# Varying a minibinder against cindoxin, one side chain at a time

The target, cindoxin from Alphaproteobacteria: MAKHVTILVGTMTGTAEIVAEEIKAMLDAETAIGSEIHPMDSLDAGILAAGGDFLIVTSTYGQGDVPDNARGFFEDVARTRPDLEQVRFAVAGLGDSTYQDTFNHAGEKFEVLLTGLGATRVAGRLKHDASGDTLAEDAAVEWARDAVASFEEARAEAA

The starting 71-residue minibinder: SPYSIDEQIEILEGFEMFVIKILLGYFIEVVPNGASEPPDYLSPEDLFSHQFYFSAYEKTADEIRRLKALR

The site lay mostly on the target's helices, where Phe74, Val112, Leu113, Thr115 and Gly116 formed a largely nonpolar patch. Around it stood charged target residues, including Arg81, Glu108, Lys109, Glu111, Arg121, Arg125 and Lys127. The binder covered the patch with Ile20, Leu23, Leu24 and Phe27 from its first helix, while its second helix contributed Phe54, Tyr57, Glu58 and Arg65.

All structures and binding outcomes here came from a computer model's assessment of each interface, not from experiments. Each mutant was made from, and compared with, the current lead, meaning the best design up to that point.

## Phenylalanine 27 to tryptophan

The binder with phenylalanine 27 changed to tryptophan was predicted to engage the target less tightly than the starting design, which stayed the lead. Phe27 had rested against the target's Phe74, Lys109 and Val112. The mutant could not be placed reliably on the target, so the idea that its double ring was too bulky remained an inference.

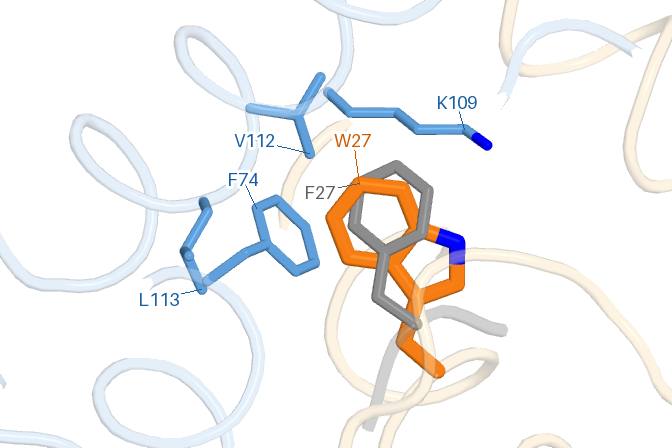
Phenylalanine 27 (gray) to tryptophan (orange), with the target's Phe74, Lys109, Val112 and Leu113 in blue. Here and below, any dashes link polar atoms that lie close in one sampled model; only those that persist from model to model count as bonds in the text.

## Alanine 61 to aspartate

Predicted affinity rose sharply after the change of alanine 61 to aspartate, and this mutant became the current lead. On the second helix, alanine had only grazed the target's Arg121, whereas aspartate formed a salt bridge with it. That pairing apparently outweighed any repulsion from the target's nearby Glu111.

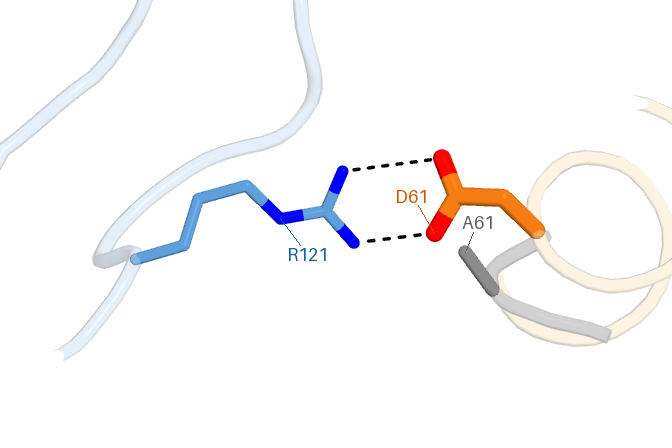
Alanine 61 to aspartate, beside the target's Arg121.

## Glycine 14 to aspartate

For glycine 14 to aspartate, the computed verdict was no real departure from the current lead, so glycine stayed. Neither residue kept a steady contact with the target from this spot on the first helix.

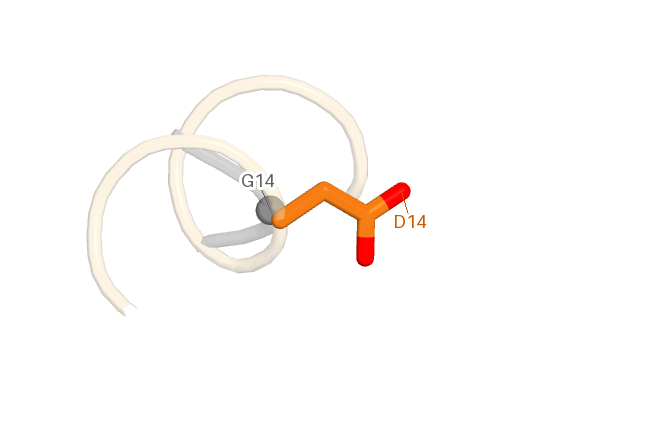
Glycine 14 to aspartate, with no target residue near enough to show.

## Arginine 65 to glutamine

Consider arginine 65 to glutamine, which improved modelled binding and was carried forward. On the second helix, arginine had touched the target's Gly124 and hydrogen-bonded to the backbone of Arg125, but it also held a positive charge near Lys127. Neutral glutamine kept only the Gly124 contact, suggesting that relief from repulsion was worth more than the hydrogen bond.

The binder's loop may have helped too: its Ser36 gained contacts with the target's Val66 and Phe74, and its Glu37 with Asp65.

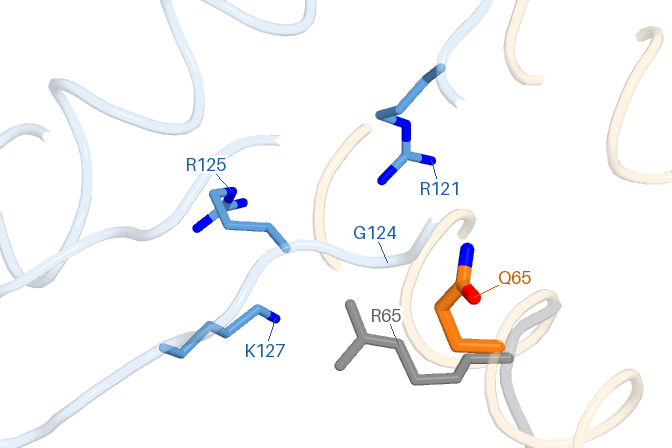
Arginine 65 to glutamine, with the target's Arg121, Gly124, Arg125 and Lys127.

## Leucine 24 to valine

Leucine 24 to valine registered as probably neutral for predicted affinity and was not kept. Leucine had reached from the first helix to the target's Gly116 and Leu117, while the shorter valine met Val112. One nonpolar contact seemed to stand in for another.

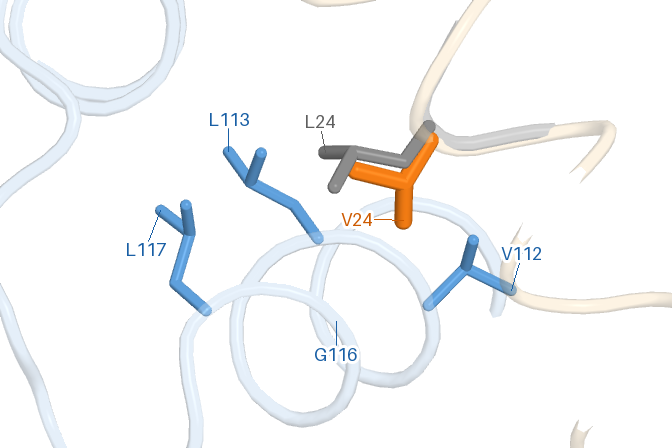
Leucine 24 to valine, with the target's Val112, Leu113, Gly116 and Leu117.

## Phenylalanine 27 to tyrosine

With phenylalanine 27 changed to tyrosine, the binder was expected to hold the target about as tightly as the current lead, and phenylalanine stayed. Tyrosine still lay against the target's Phe74, Lys109 and Val112, though the Leu113 contact and two polar links from the binder's loop were lost. The position appeared to accept an added hydroxyl more readily than tryptophan's second ring.

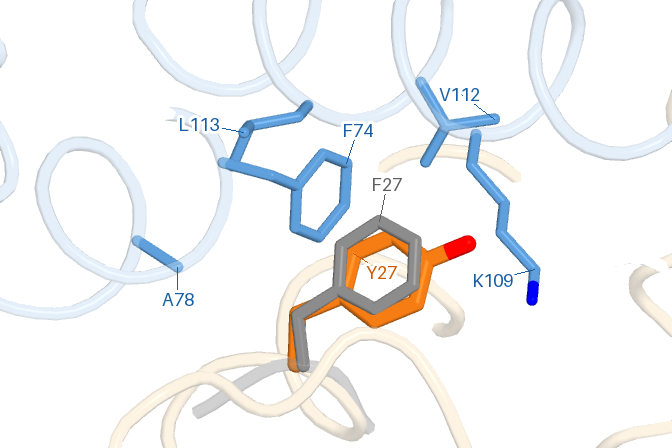
Phenylalanine 27 to tyrosine, among the target's Phe74, Ala78, Lys109, Val112 and Leu113.

## Alanine 69 to lysine

Computed affinity held roughly steady after alanine 69 to lysine, which was set aside. Near the end of the second helix, neither side chain had a lasting partner on the target.

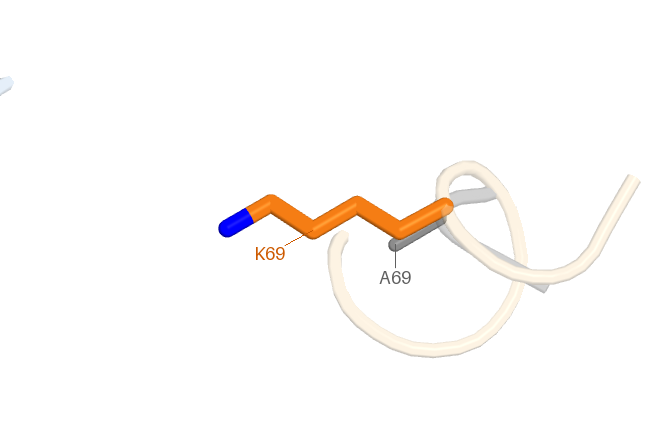
Alanine 69 to lysine, with no target residue in drawing range.

## Glutamate 58 to tyrosine

The prediction for glutamate 58 to tyrosine was a decline from the current lead, so glutamate remained. From the second helix it had formed salt bridges with the target's Arg125 and Lys127, despite sitting near Glu108. Tyrosine leaned on Glu108 and Lys127 but had no charge to offer. The missing bridges may explain the drop, although the binder's Ser36 also lost several contacts.

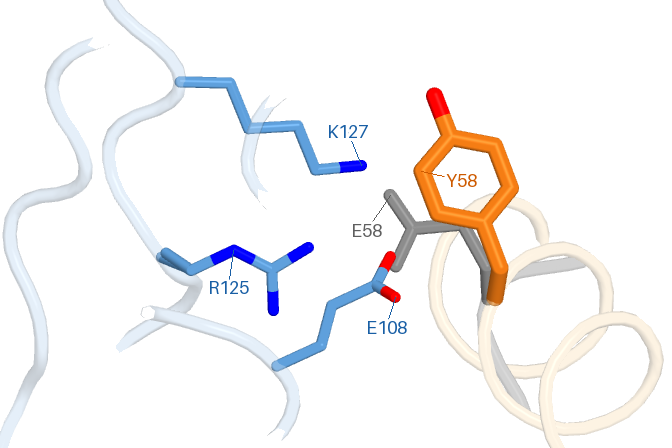
Glutamate 58 to tyrosine, with the target's Glu108, Arg125 and Lys127.

## Methionine 17 to leucine

Take methionine 17 to leucine, which worsened modelled binding and was dropped. On the first helix, methionine had just brushed the target's Thr115, and leucine made no consistent contact. The binder's neighbouring Glu16 also lost its salt bridge to the target's Arg121, and its Ser36 lost contacts, while its Tyr57 gained a hydrogen bond to Arg121. The cost may therefore have been indirect.

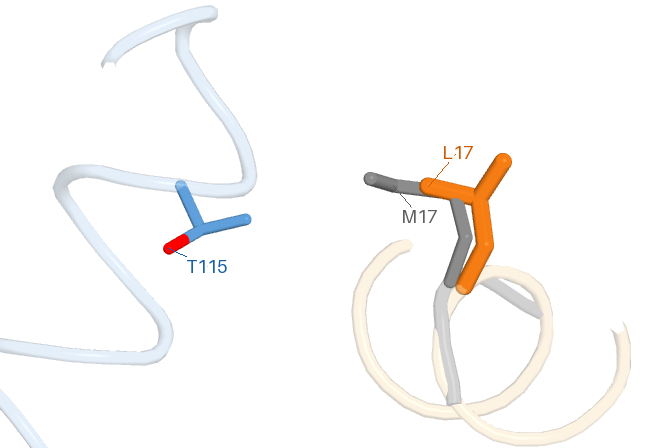
Methionine 17 to leucine, near the target's Thr115.

## Glutamate 37 to aspartate

Glutamate 37 to aspartate came back as likely making no difference to predicted affinity, and was not adopted. The shorter loop residue gave up its packing and backbone hydrogen bond with the target's Asp65 but kept the salt bridge to Lys109. Those Asp65 contacts seemed dispensable.

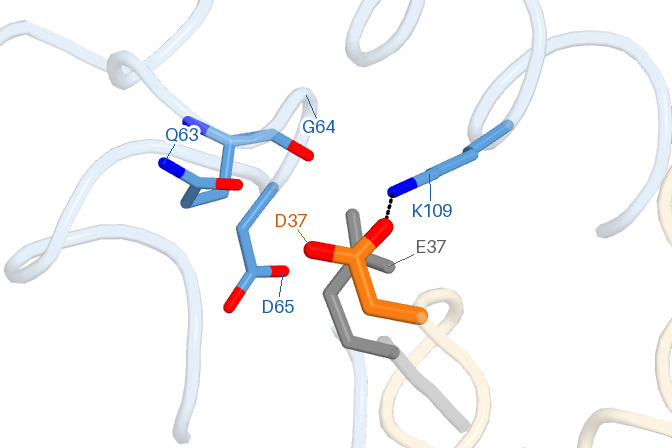
Glutamate 37 to aspartate, with the target's Gln63, Gly64, Asp65 and Lys109.

## Isoleucine 20 to valine

The mutant carrying isoleucine 20 to valine was predicted to bind about as tightly as the current lead, which kept isoleucine. Both branched side chains fitted against the target's Val112 and Thr115 from the first helix, so the extra carbon apparently added little.

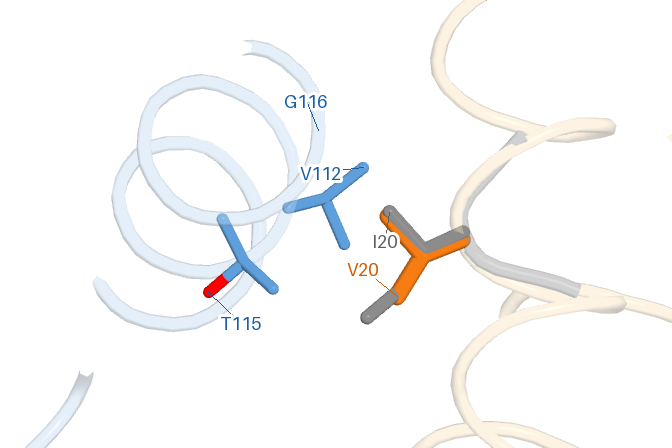
Isoleucine 20 to valine, with the target's Val112, Thr115 and Gly116.

## Glutamate 58 to aspartate

Modelled affinity was essentially maintained after glutamate 58 to aspartate, and the current lead stood. Aspartate preserved both salt bridges, to the target's Arg125 and Lys127. Set beside the tyrosine mutant, this suggested that an acid of either length suited the position.

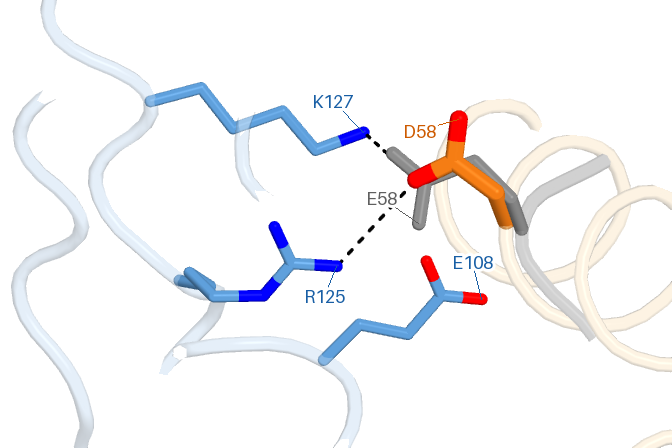
Glutamate 58 to aspartate, with the target's Glu108, Arg125 and Lys127.

## Glutamate 16 to tryptophan

For glutamate 16 to tryptophan, the computed result was a step down from the current lead, and the change was discarded. This first-helix position traded a salt bridge with the target's Arg121 for packing against Thr115 and Arg121. A large ring seemed a poor substitute for a complementary charge.

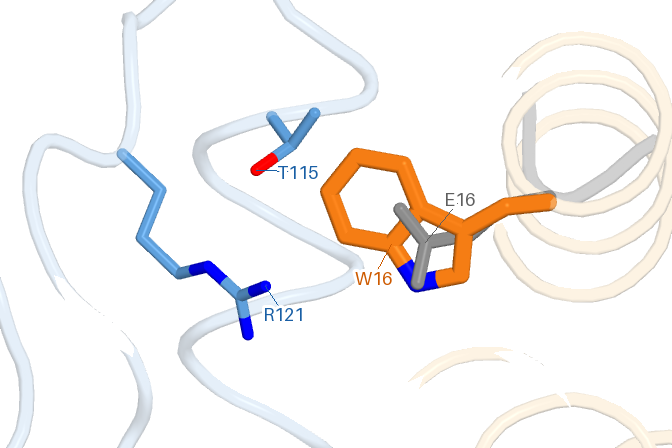
Glutamate 16 to tryptophan, beside the target's Thr115 and Arg121.

## Phenylalanine 54 to leucine

Consider phenylalanine 54 to leucine, which left predicted binding much as it was and was not retained. On the second helix, the ring had lain along the target's Glu108 and Lys109. Leucine reached only Glu108, and the binder's Glu37 lost its bridge to Lys109, yet a smaller nonpolar group appeared sufficient.

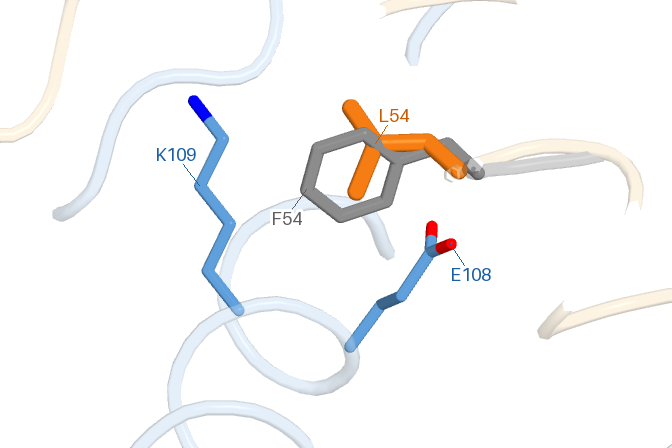
Phenylalanine 54 to leucine, with the target's Glu108 and Lys109.

## Histidine 50 to tyrosine

Histidine 50 to tyrosine registered as a predicted affinity gain and joined Asp61 and Gln65 in the current lead. Histidine, on the second helix, had made no steady contact, and tyrosine only skimmed the target's Lys109.

Elsewhere, the binder's Val31 gained contacts with the target's Glu75 and Ala78, and its Phe54 with His105. Meanwhile its Glu58 lost both salt bridges, and its Ser36 a backbone hydrogen bond. The gain may have come from this wider resettling, since the contacts at position 50 hardly explained it.

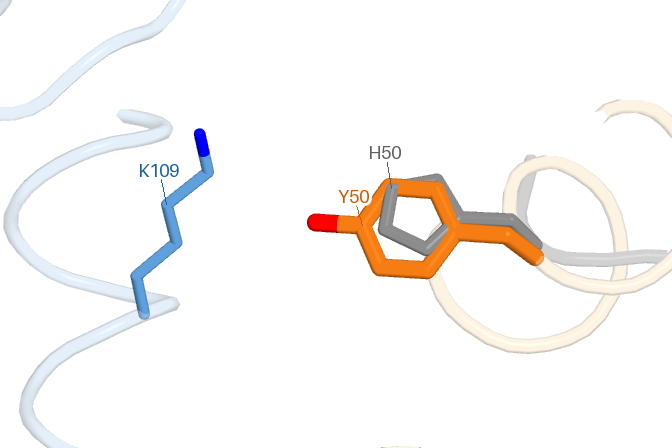
Histidine 50 to tyrosine, near the target's Lys109.

## Glutamate 37 to threonine

With glutamate 37 changed to threonine, the binder was modelled as engaging the target about as tightly as the current lead, so glutamate stayed. It had pressed against the target's like-charged Asp65, whereas threonine scarcely reached Gln63. Lost packing and relieved repulsion may have cancelled out.

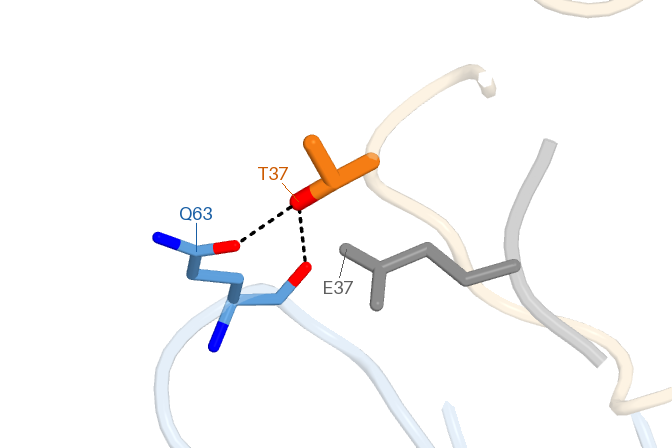
Glutamate 37 to threonine near the target's Gln63, with the old binder laid onto the new pose.

## Proline 32 to aspartate

Predicted affinity increased after proline 32 to aspartate, and the change was carried forward. Proline, late in the first helix, had no stable partner, while aspartate formed a salt bridge with the target's Arg81. The binder's Glu37 also gained a bridge to the target's Arg71. As at position 61, an acid facing an arginine at the edge of the site plausibly accounted for the gain.

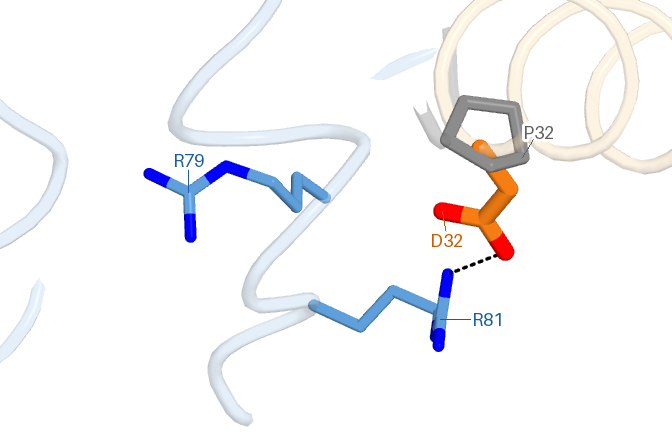
Proline 32 to aspartate, with the target's Arg79 and Arg81.

## Phenylalanine 54 to tyrosine

The computed verdict on phenylalanine 54 to tyrosine was a decline from the current lead, which kept phenylalanine. Tyrosine still touched the target's His105 and Lys109 but lost Glu108, and the bridge from the binder's Glu37 to Arg71 disappeared. Since leucine had been tolerated in an earlier lead, the hydroxyl's added length or polarity was a possible cause.

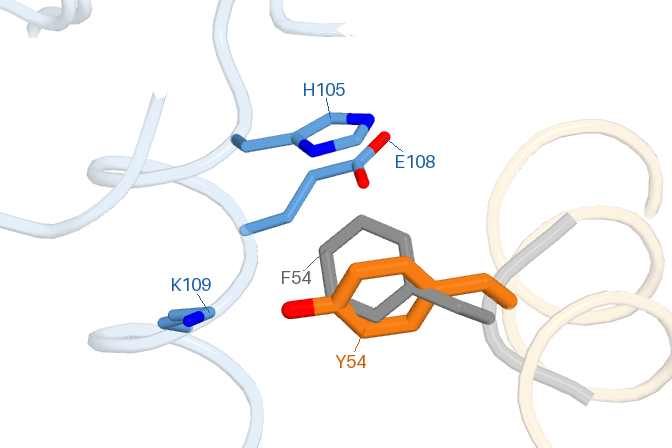
Phenylalanine 54 to tyrosine, with the target's His105, Glu108 and Lys109.

## The best design

The top-ranked variant combined proline 32 to aspartate, histidine 50 to tyrosine, alanine 61 to aspartate and arginine 65 to glutamine. It was predicted to bind far better than the start, with a confidently modelled interface.

Its sequence: SPYSIDEQIEILEGFEMFVIKILLGYFIEVVDNGASEPPDYLSPEDLFSYQFYFSAYEKTDDEIQRLKALR

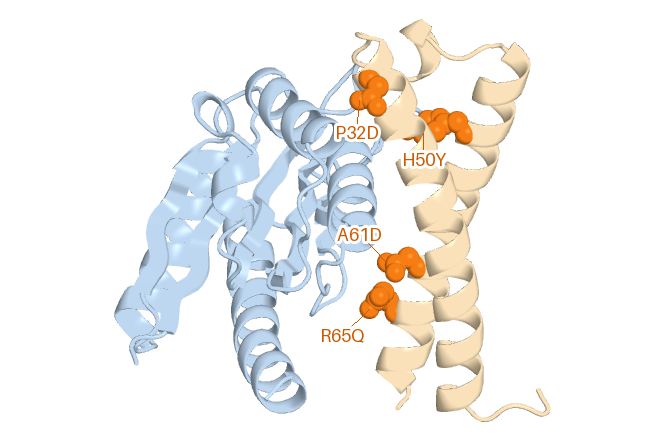
The whole final complex, with the target pale blue, the binder pale orange and the side chains that differ from the start as orange spheres.

## What cindoxin wants from a binder

The predictions favored a nonpolar centre, with the binder's Ile20, Leu23, Leu24 and Phe27 covering the target's surface around Val112, and its Ile28 and Val31 extending the contact. Valine was tolerated at 20 or 24, and position 27 suited a single aromatic ring. On the second helix, position 54 accepted phenylalanine or leucine, while Tyr57 supplied both packing and a hydrogen bond to the target's Glu111.

At the rim, the predictions favored acids facing the target's basic residues: above all Asp61 opposite Arg121, and also Asp32 opposite Arg81. The binder's Asp62 paired with the target's Lys127 in the final model. Glutamine was preferred to arginine at 65 and, for less clear reasons, tyrosine to histidine at 50, while loop position 37 was permissive.

The changes to avoid, by these predictions, were tryptophan at 27, tyrosine at 54, leucine at 17, and large aromatic rings in place of the acids at 16 and 58.